The target is a BLUF domain-containing protein from an Acetobacteraceae bacterium.

Target sequence: MSAALRRLCYFSQSLIEGSAEAKAQEIERLLAVARRVNAEMSVTGMLMTSEDCFAQILEGTPEAVGEIYGRIRQDGRHAGVTLLRDDPVADRAFAGWAMRSVHSLSWPQLAAMRPQPLYERLNALATEPAAPQ

Starting nanobody, numbered sequentially along the chain: DVQLVESGGGLVQAGGSLGLSCAASGTISNVMFMGWYRQAPGKQREMVATSARNGRLEYADSAKGRFTISRDNAKNTVYLQMNSLKPEDTAVYYCNYIILRPGNDLEFYWGQGTQVTVSS

Modelled complex:
Amino acid sequence: MSAALRRLCYFSQSLIEGSAEAKAQEIERLLAVARRVNAEMSVTGMLMTSEDCFAQILEGTPEAVGEIYGRIRQDGRHAGVTLLRDDPVADRAFAGWAMRSVHSLSWPQLAAMRPQPLYERLNALATEPAAPQ
Amino acid sequence: DVQLVESGGGLVQAGGSLGLSCAASGTISNVMFMGWYRQAPGKQREMVATSARNGRLEYADSAKGRFTISRDNAKNTVYLQMNSLKPEDTAVYYCNYIILRPGNDLEFYWGQGTQVTVSS
Repeated sequence: MSAALRRLCYFSQSLIEGSAEAKAQEIERLLAVARRVNAEMSVTGMLMTSEDCFAQILEGTPEAVGEIYGRIRQDGRHAGVTLLRDDPVADRAFAGWAMRSVHSLSWPQLAAMRPQPLYERLNALATEPAAPQ
Repeated sequence: DVQLVESGGGLVQAGGSLGLSCAASGTISNVMFMGWYRQAPGKQREMVATSARNGRLEYADSAKGRFTISRDNAKNTVYLQMNSLKPEDTAVYYCNYIILRPGNDLEFYWGQGTQVTVSS
């Protein structure tokens, strides 16, 4: 089969609750697993997080992206997983897999947007050069 | 199984104020967000203000400092106080409840909308 690349974008409503410390701990547990698994499967991309939202772009082989997205859809730490794009691509846009806090992400605002403008906004945020926060 | 009824819309002069309310009835459980959205003719619906289950409030940039969302959980009612109204606030305002269902699915419930018209 082809070694073609797949790029997938989704967003979801975070169900992570609790004190700031408890939420930070849960995010760290998520990141520890995600970094290891994505590296093992050669999946690159960007996870963007806020108080109430996850948004992510994933890249890799069709099989690897499918496996990772399948696990994501079953994860109990979020709800309303909404697929925005899922396309074959020629080249990776991301060198590795990373996480970024984007405090301006608001799940209720994103859920009101039409898919194409929403994808364009998330893609811009994911590929934006990091700024000090 | 959830019905939302808005009230409080109308015509107001620029600089004026209006208060909207939204009463929810039916089988109300696992409400993740209560909020207000608006849609002007020819535009996409946009979030105005939301109140999350954990008490967090969020406002669109255009509403910040002028609008205040509040809720009365005992009455399953959410409110929007709108001050310093501008003609660009003219829209149909919709109440919205977002409910978590089994399987981590989210369902949106919408009111019928209430017209707010701000004249110059």

Every structure and binding outcome here is computed, not measured.

## Trial 1: positions 50, 53 and 59

Introduced into the starting nanobody, T to F at position 50, R to K at 53 and Y to S at 59 produce a large predicted loss in binding. Originally, T50 rests against the target's P108, R53 forms a salt bridge with its E17, and Y59 grazes its Q109. The variant has no reliable modelled placement. A phenyl ring may be too bulky beside the proline, but any of these CDR2 changes could be responsible.

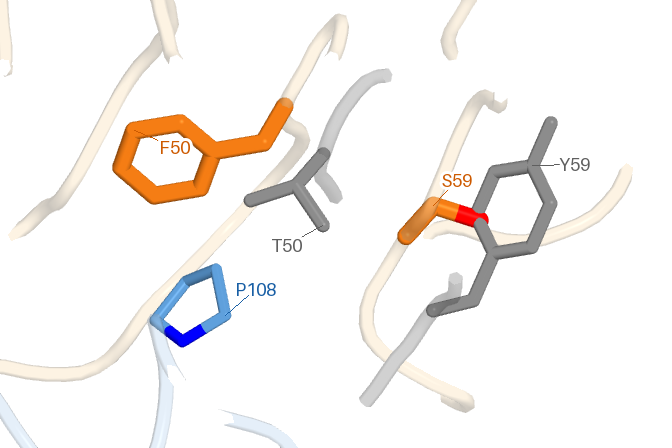
T to F at 50 and Y to S at 59 with target P108, showing old side chains in gray, new ones in orange and target residues in blue. The close-ups each come from a single predicted structure, whose polar contacts are dashed; the text follows the consensus of the predictions, so the two can differ.

## Trial 2: positions 53, 59 and 104

The computed call for R to K at position 53, Y to Q at 59 and N to L at 104 is a large loss. N104, in CDR3, hydrogen bonds to the backbone of the target's H78 and lies against its A79. Leucine's side chain cannot make that bond, while lysine keeps arginine's charge with less reach. Either could matter, but no convincing complex emerges to check.

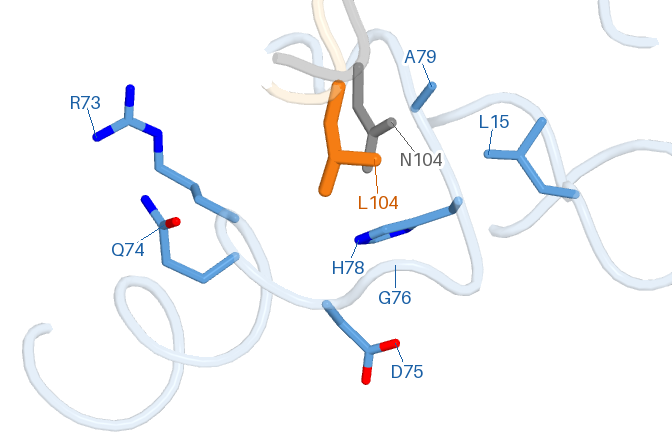
N to L at 104, with target residues including D75, H78 and A79.

## Trial 3: positions 33, 56 and 100

With F to R at position 33, R to Y at 56 and L to Q at 100, predicted binding worsens sharply. F33, in CDR1, sits against the target's Q13, D52, W107 and P108, while R56 touches its E51 and L100 its L15. The new arrangement is uncertain, but putting polar side chains against nonpolar surfaces plausibly costs packing.

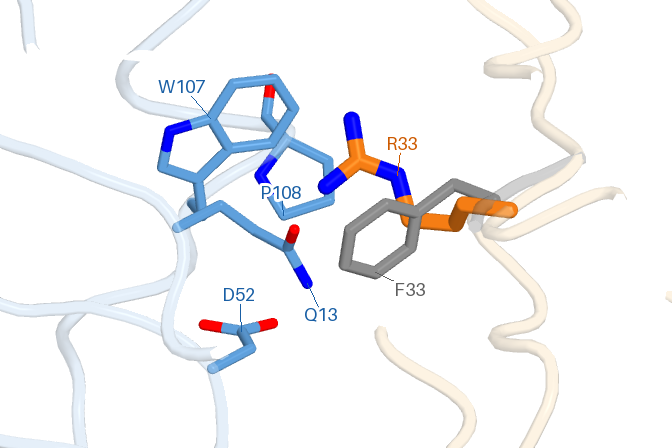
F to R at 33, laid onto the earlier design's pose, with target Q13, D52, W107 and P108.

## Trial 4: positions 50 and 108

Introducing T to A at position 50 and F to Q at 108 produces a predicted gain in binding. Alanine still meets the target's P108. The binder's Q108 only brushes the target's W107 and A111, where phenylalanine packed against both, so the contacts do not explain the gain. Both substitutions carry forward.

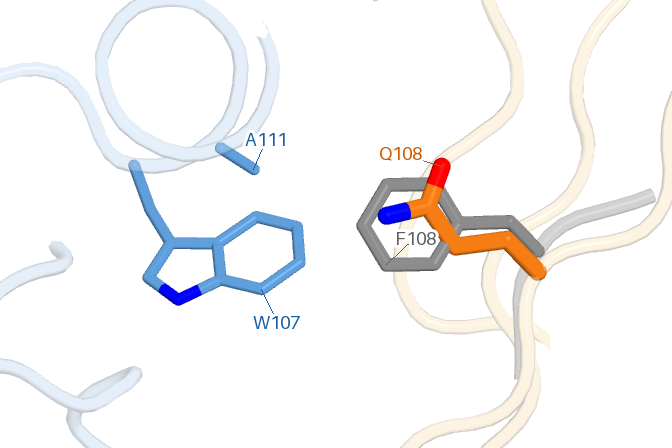
F to Q at binder position 108, with target W107 and A111.

## Trial 5: positions 56, 98 and 106

For R to K at position 56, I to T at 98 and L to F at 106, the prediction is a large gain. Each keeps its partners: K56 retains the salt bridge that arginine by now makes with the target's D52, T98 touches the target's W107, and F106 covers the target's Q13, A79, G80 and W107.

A flat ring may fill that last patch better than leucine. Elsewhere, the binder's M32 shifts from the target's Q13 to L15, F33 loses touch with D52, and the binder's E58 no longer sits near that same aspartate, probably easing repulsion. No substitution can claim the gain alone, and all three join the best design so far.

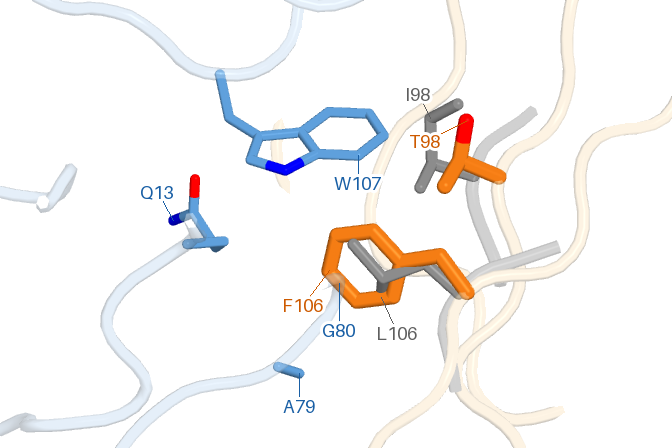
L to F at 106 and I to T at 98, with target Q13, A79, G80 and W107.

## Trial 6: positions 50, 58 and 98

Changing A to V at position 50, E to L at 58 and T to W at 98 makes predicted binding much worse. Leucine gives up E58's hydrogen bond to the target's S106, while valine and tryptophan add bulk beside its P108 and W107. Crowding and the missing bond are both plausible causes, though the variant never settles into a trustworthy position.

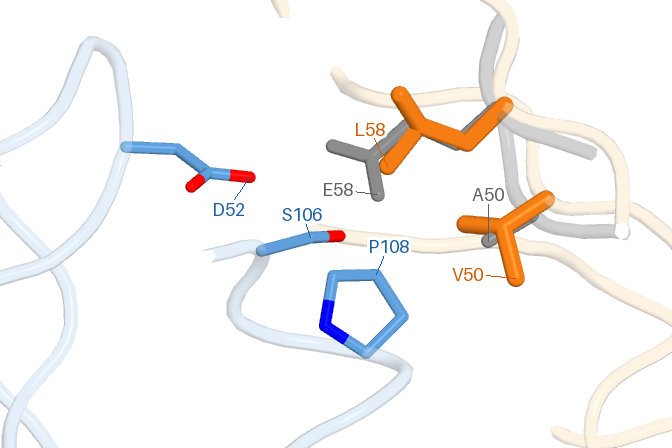
E to L at 58 and A to V at 50, with target D52, S106 and P108.

## Trial 7: positions 53, 106 and 108

In the best design so far, R to A at position 53, F to L at 106 and Q to F at 108 produce a large predicted loss. Alanine cannot bridge to the target's E17, and L106 lets go of its Q13. The binder also loses K56's salt bridge and M32's contact with the target's L15, while E58 returns to the neighborhood of the target's D52. F108 regains packing on the target's W107 and A111, apparently too little to compensate.

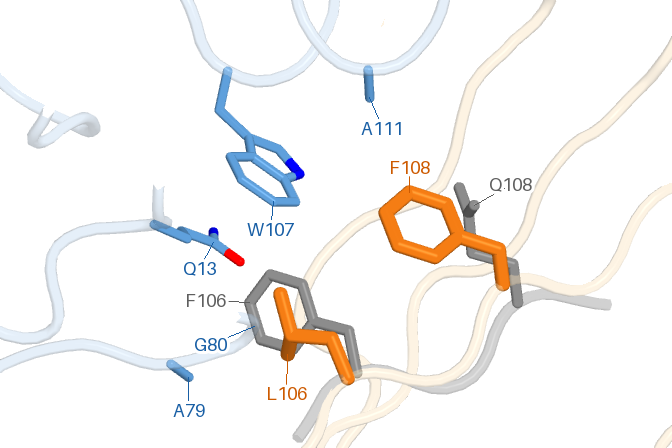
F to L at 106 and Q to F at 108, with target Q13, A79, G80, W107 and A111.

## Trial 8: positions 32 and 106

The modelled result of M to I at position 32 and F to V at 106 is a large loss. I32 touches the target's Q13 instead of L15. V106 keeps the target's A79 and G80 but seems too short to reach Q13 or W107. The surroundings shift too: the binder's N104 swaps its backbone partner from H78 to D75, Q44 leaves the target's R114, and E58 gains a hydrogen bond to the target's Q109 but sits near D52.

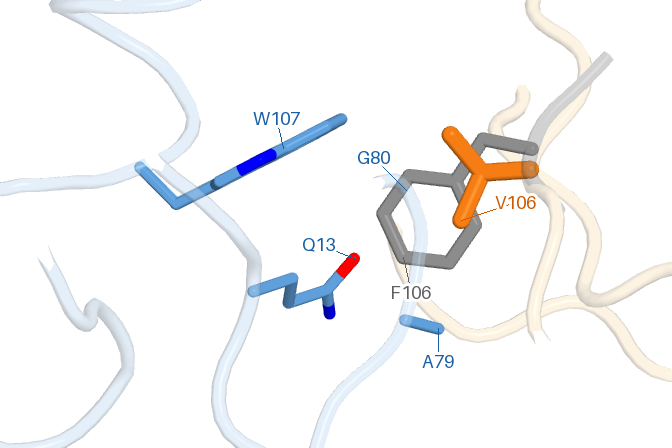
F to V at 106, with target Q13, A79, G80 and W107.

## Trial 9: positions 32, 54 and 58

With M to L at position 32, N to H at 54 and E to L at 58, expected binding falls steeply. Beforehand, M32 lies on the target's L15, N54 skims its D52 and E58 bonds to its S106. No dependable complex is found. Leucine at 58 is shared with trial 6, which casts suspicion on losing that hydrogen bond without isolating it.

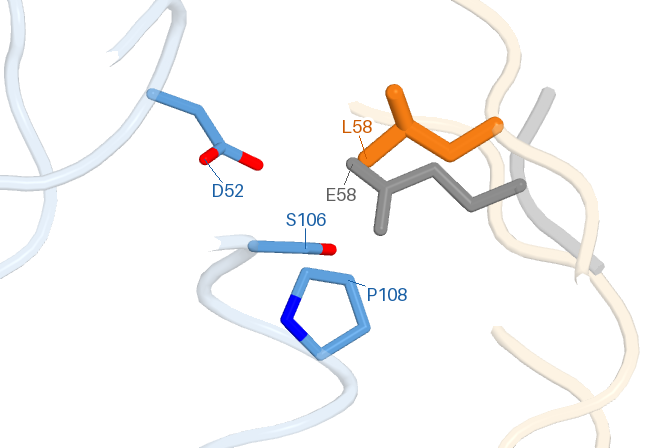
E to L at 58, with target D52, S106 and P108.

## Trial 10: positions 33 and 53

Introducing F to Y at position 33 and R to M at 53 produces a large drop in predicted binding. Y33 keeps the ring's packing and adds a hydrogen bond to the target's Q13. Uncharged M53, however, loses the salt bridge to the target's E17 and finds no lasting partner. The binder's M32 also leaves L15, and E58 approaches D52. The lost bridge looks the likelier culprit, although tyrosine is not tested alone.

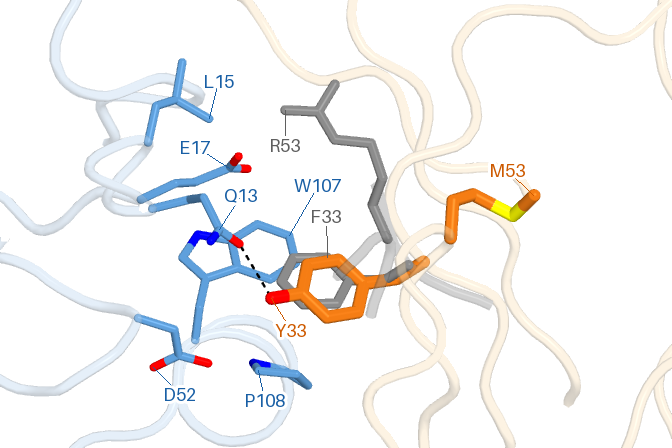
F to Y at 33 and R to M at 53, with target residues including Q13, E17 and W107.

## Trial 11: positions 50 and 105

The computed call for A to T at position 50 and D to I at 105 is a gain. The restored threonine touches the target's P108, as alanine did. Position 105 makes no persistent target contact before or after, but the binder's Q108 now packs against the target's W107. Removing the aspartate might help CDR3 settle, or reduce repulsion from the target's acidic residues; the contacts leave this open. Both substitutions are kept.

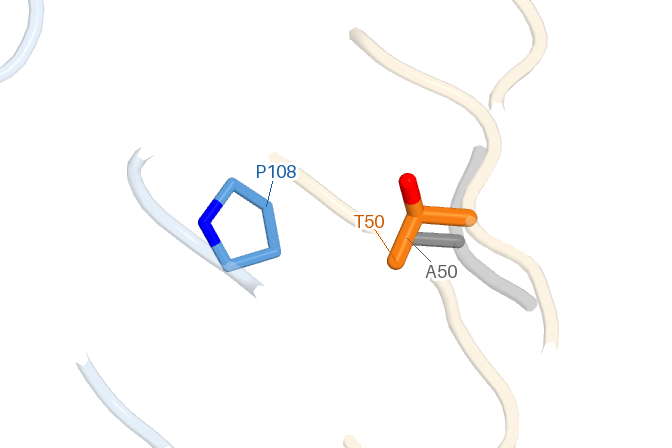
A to T at 50, with target P108.

## Trial 12: positions 106 and 108

When F to W at position 106 joins Q to F at 108, predicted binding worsens greatly. Both original side chains lean on the target's W107, and the variant has no credible placement. Since the starting design accommodates F108, the larger ring at 106 may be overfilling the space, alone or together with that neighbor.

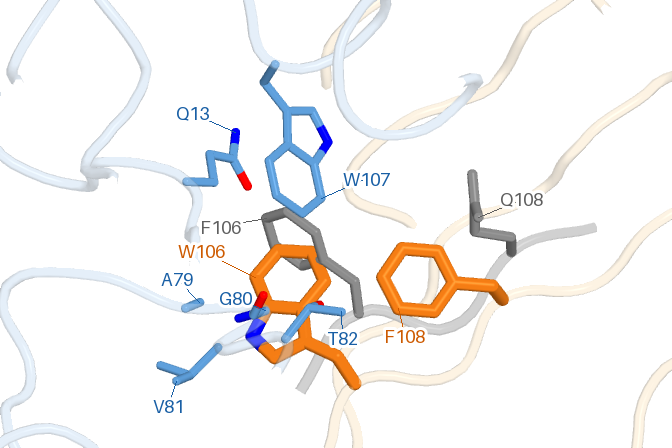
F to W at 106 and Q to F at 108, with target residues including A79, G80 and W107.

## Trial 13: positions 53, 59 and 106

Together, R to Y at position 53, Y to H at 59 and F to H at 106 produce a large predicted loss. Tyrosine has no charge to offer the target's E17, and H106 brings a smaller, more polar ring to the patch beside its W107. Position 59 had only a glancing contact with the target's Q109. The complex is too uncertain to separate these effects.

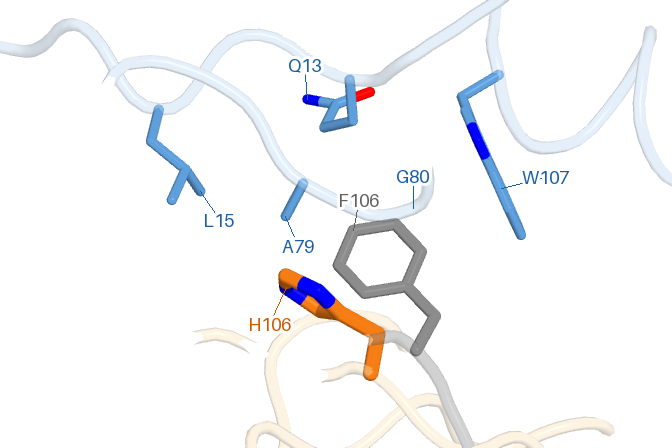
F to H at 106, laid onto the earlier design's pose, with target Q13, L15, A79, G80 and W107.

## Trial 14: positions 53 and 106

For R to N at position 53 and F to L at 106, the prediction is a loss. L106 keeps all of phenylalanine's partners, but short, neutral N53 abandons the target's E17. The binder's K56 loses its bridge to D52, M32 and Q108 lose their packing, and E58 nears D52, though Y37 regains a hydrogen bond to the backbone of the target's P108. The preserved coverage at 106 may explain why this setback is milder than the others.

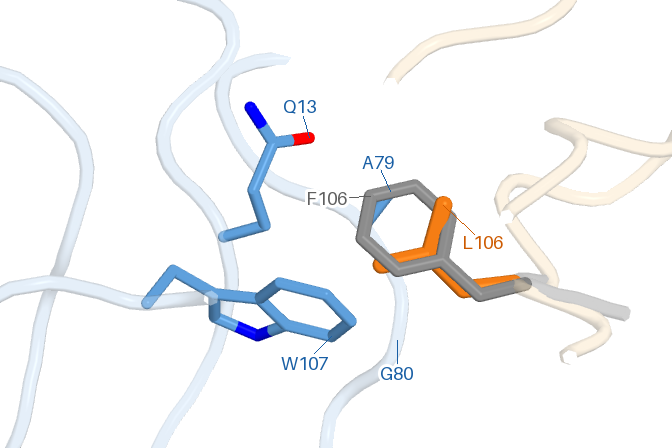
F to L at 106, with target Q13, A79, G80 and W107.

## Trial 15: positions 33, 56 and 106

With F to R at position 33, K to R at 56 and F to I at 106, modelled binding is much weaker. R33 gains a hydrogen bond to the target's Q13 and a salt bridge to its D52, but leaves its W107. Where K56 bridged the target's E51 and D52, R56 only grazes E51. I106 loses Q13, and the binder's E58 again sits near D52. The new polar bonds apparently cannot repay these losses.

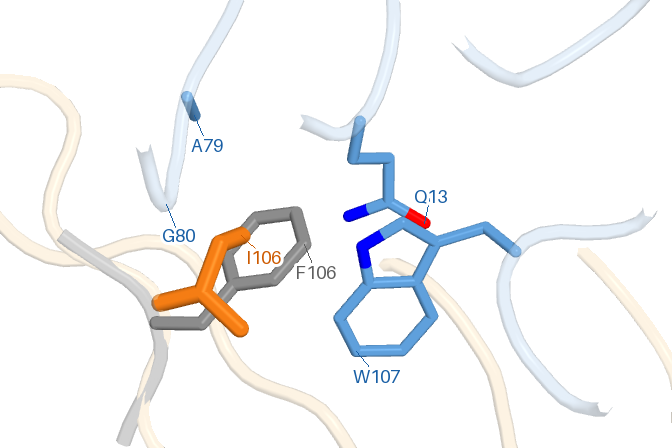
F to I at 106, with target Q13, A79, G80 and W107.

## Trial 16: positions 58 and 106

Introducing E to H at position 58 and F to E at 106 produces a large predicted loss, with no reliable complex. The first replaces the hydrogen-bonding partner of the target's S106. The second puts a carboxylate where a ring covered the target's A79, G80 and W107, and burying a charge there is probably costly.

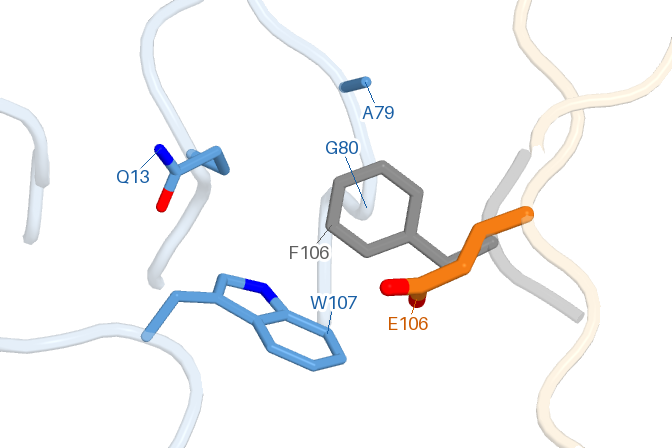
F to E at 106, laid onto the earlier design's pose, with target Q13, A79, G80 and W107.

## What this target wants

The best design overall comes from trial 11, with a confidently modelled interface and far better predicted binding than the start. It carries R to K at position 56, I to T at 98, D to I at 105, L to F at 106 and F to Q at 108.

Final sequence: DVQLVESGGGLVQAGGSLGLSCAASGTISNVMFMGWYRQAPGKQREMVATSARNGKLEYADSAKGRFTISRDNAKNTVYLQMNSLKPEDTAVYYCNYTILRPGNIFEQYWGQGTQVTVSS

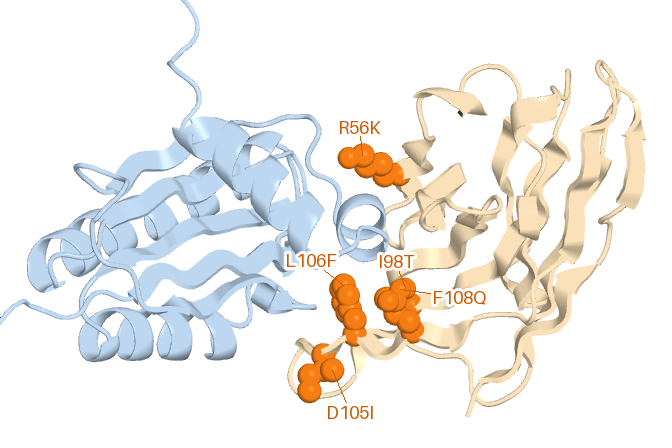
The final complex, with the target in pale blue, the binder in pale orange and side chains that differ from the start as orange spheres.

Every trial combines substitutions, so single-position preferences are inferences. The predictions favor phenylalanines at binder positions 33 and 106, both against the target's W107 and Q13, with a small residue at 50 beside its P108 and glutamine at 108. They also favor positive charges facing the target's acidic loops: R53 for E17, and K56 for E51 and D52.

Around this core, the favored binder keeps N104 bonded to the target's H78 and G80 backbone, M32 on its L15, and E58 bonded to its S106. Framework residues Y37, Q44 and M47 add packing along the target's stretch from P108 to R114.

The predictions discourage replacing R53, adding bulk at 50 or 98, and trading F106 for anything smaller, larger or charged. They also disfavor letting the binder's E58 drift toward the target's D52, a like-charge pairing seen in every losing variant with an interpretable complex.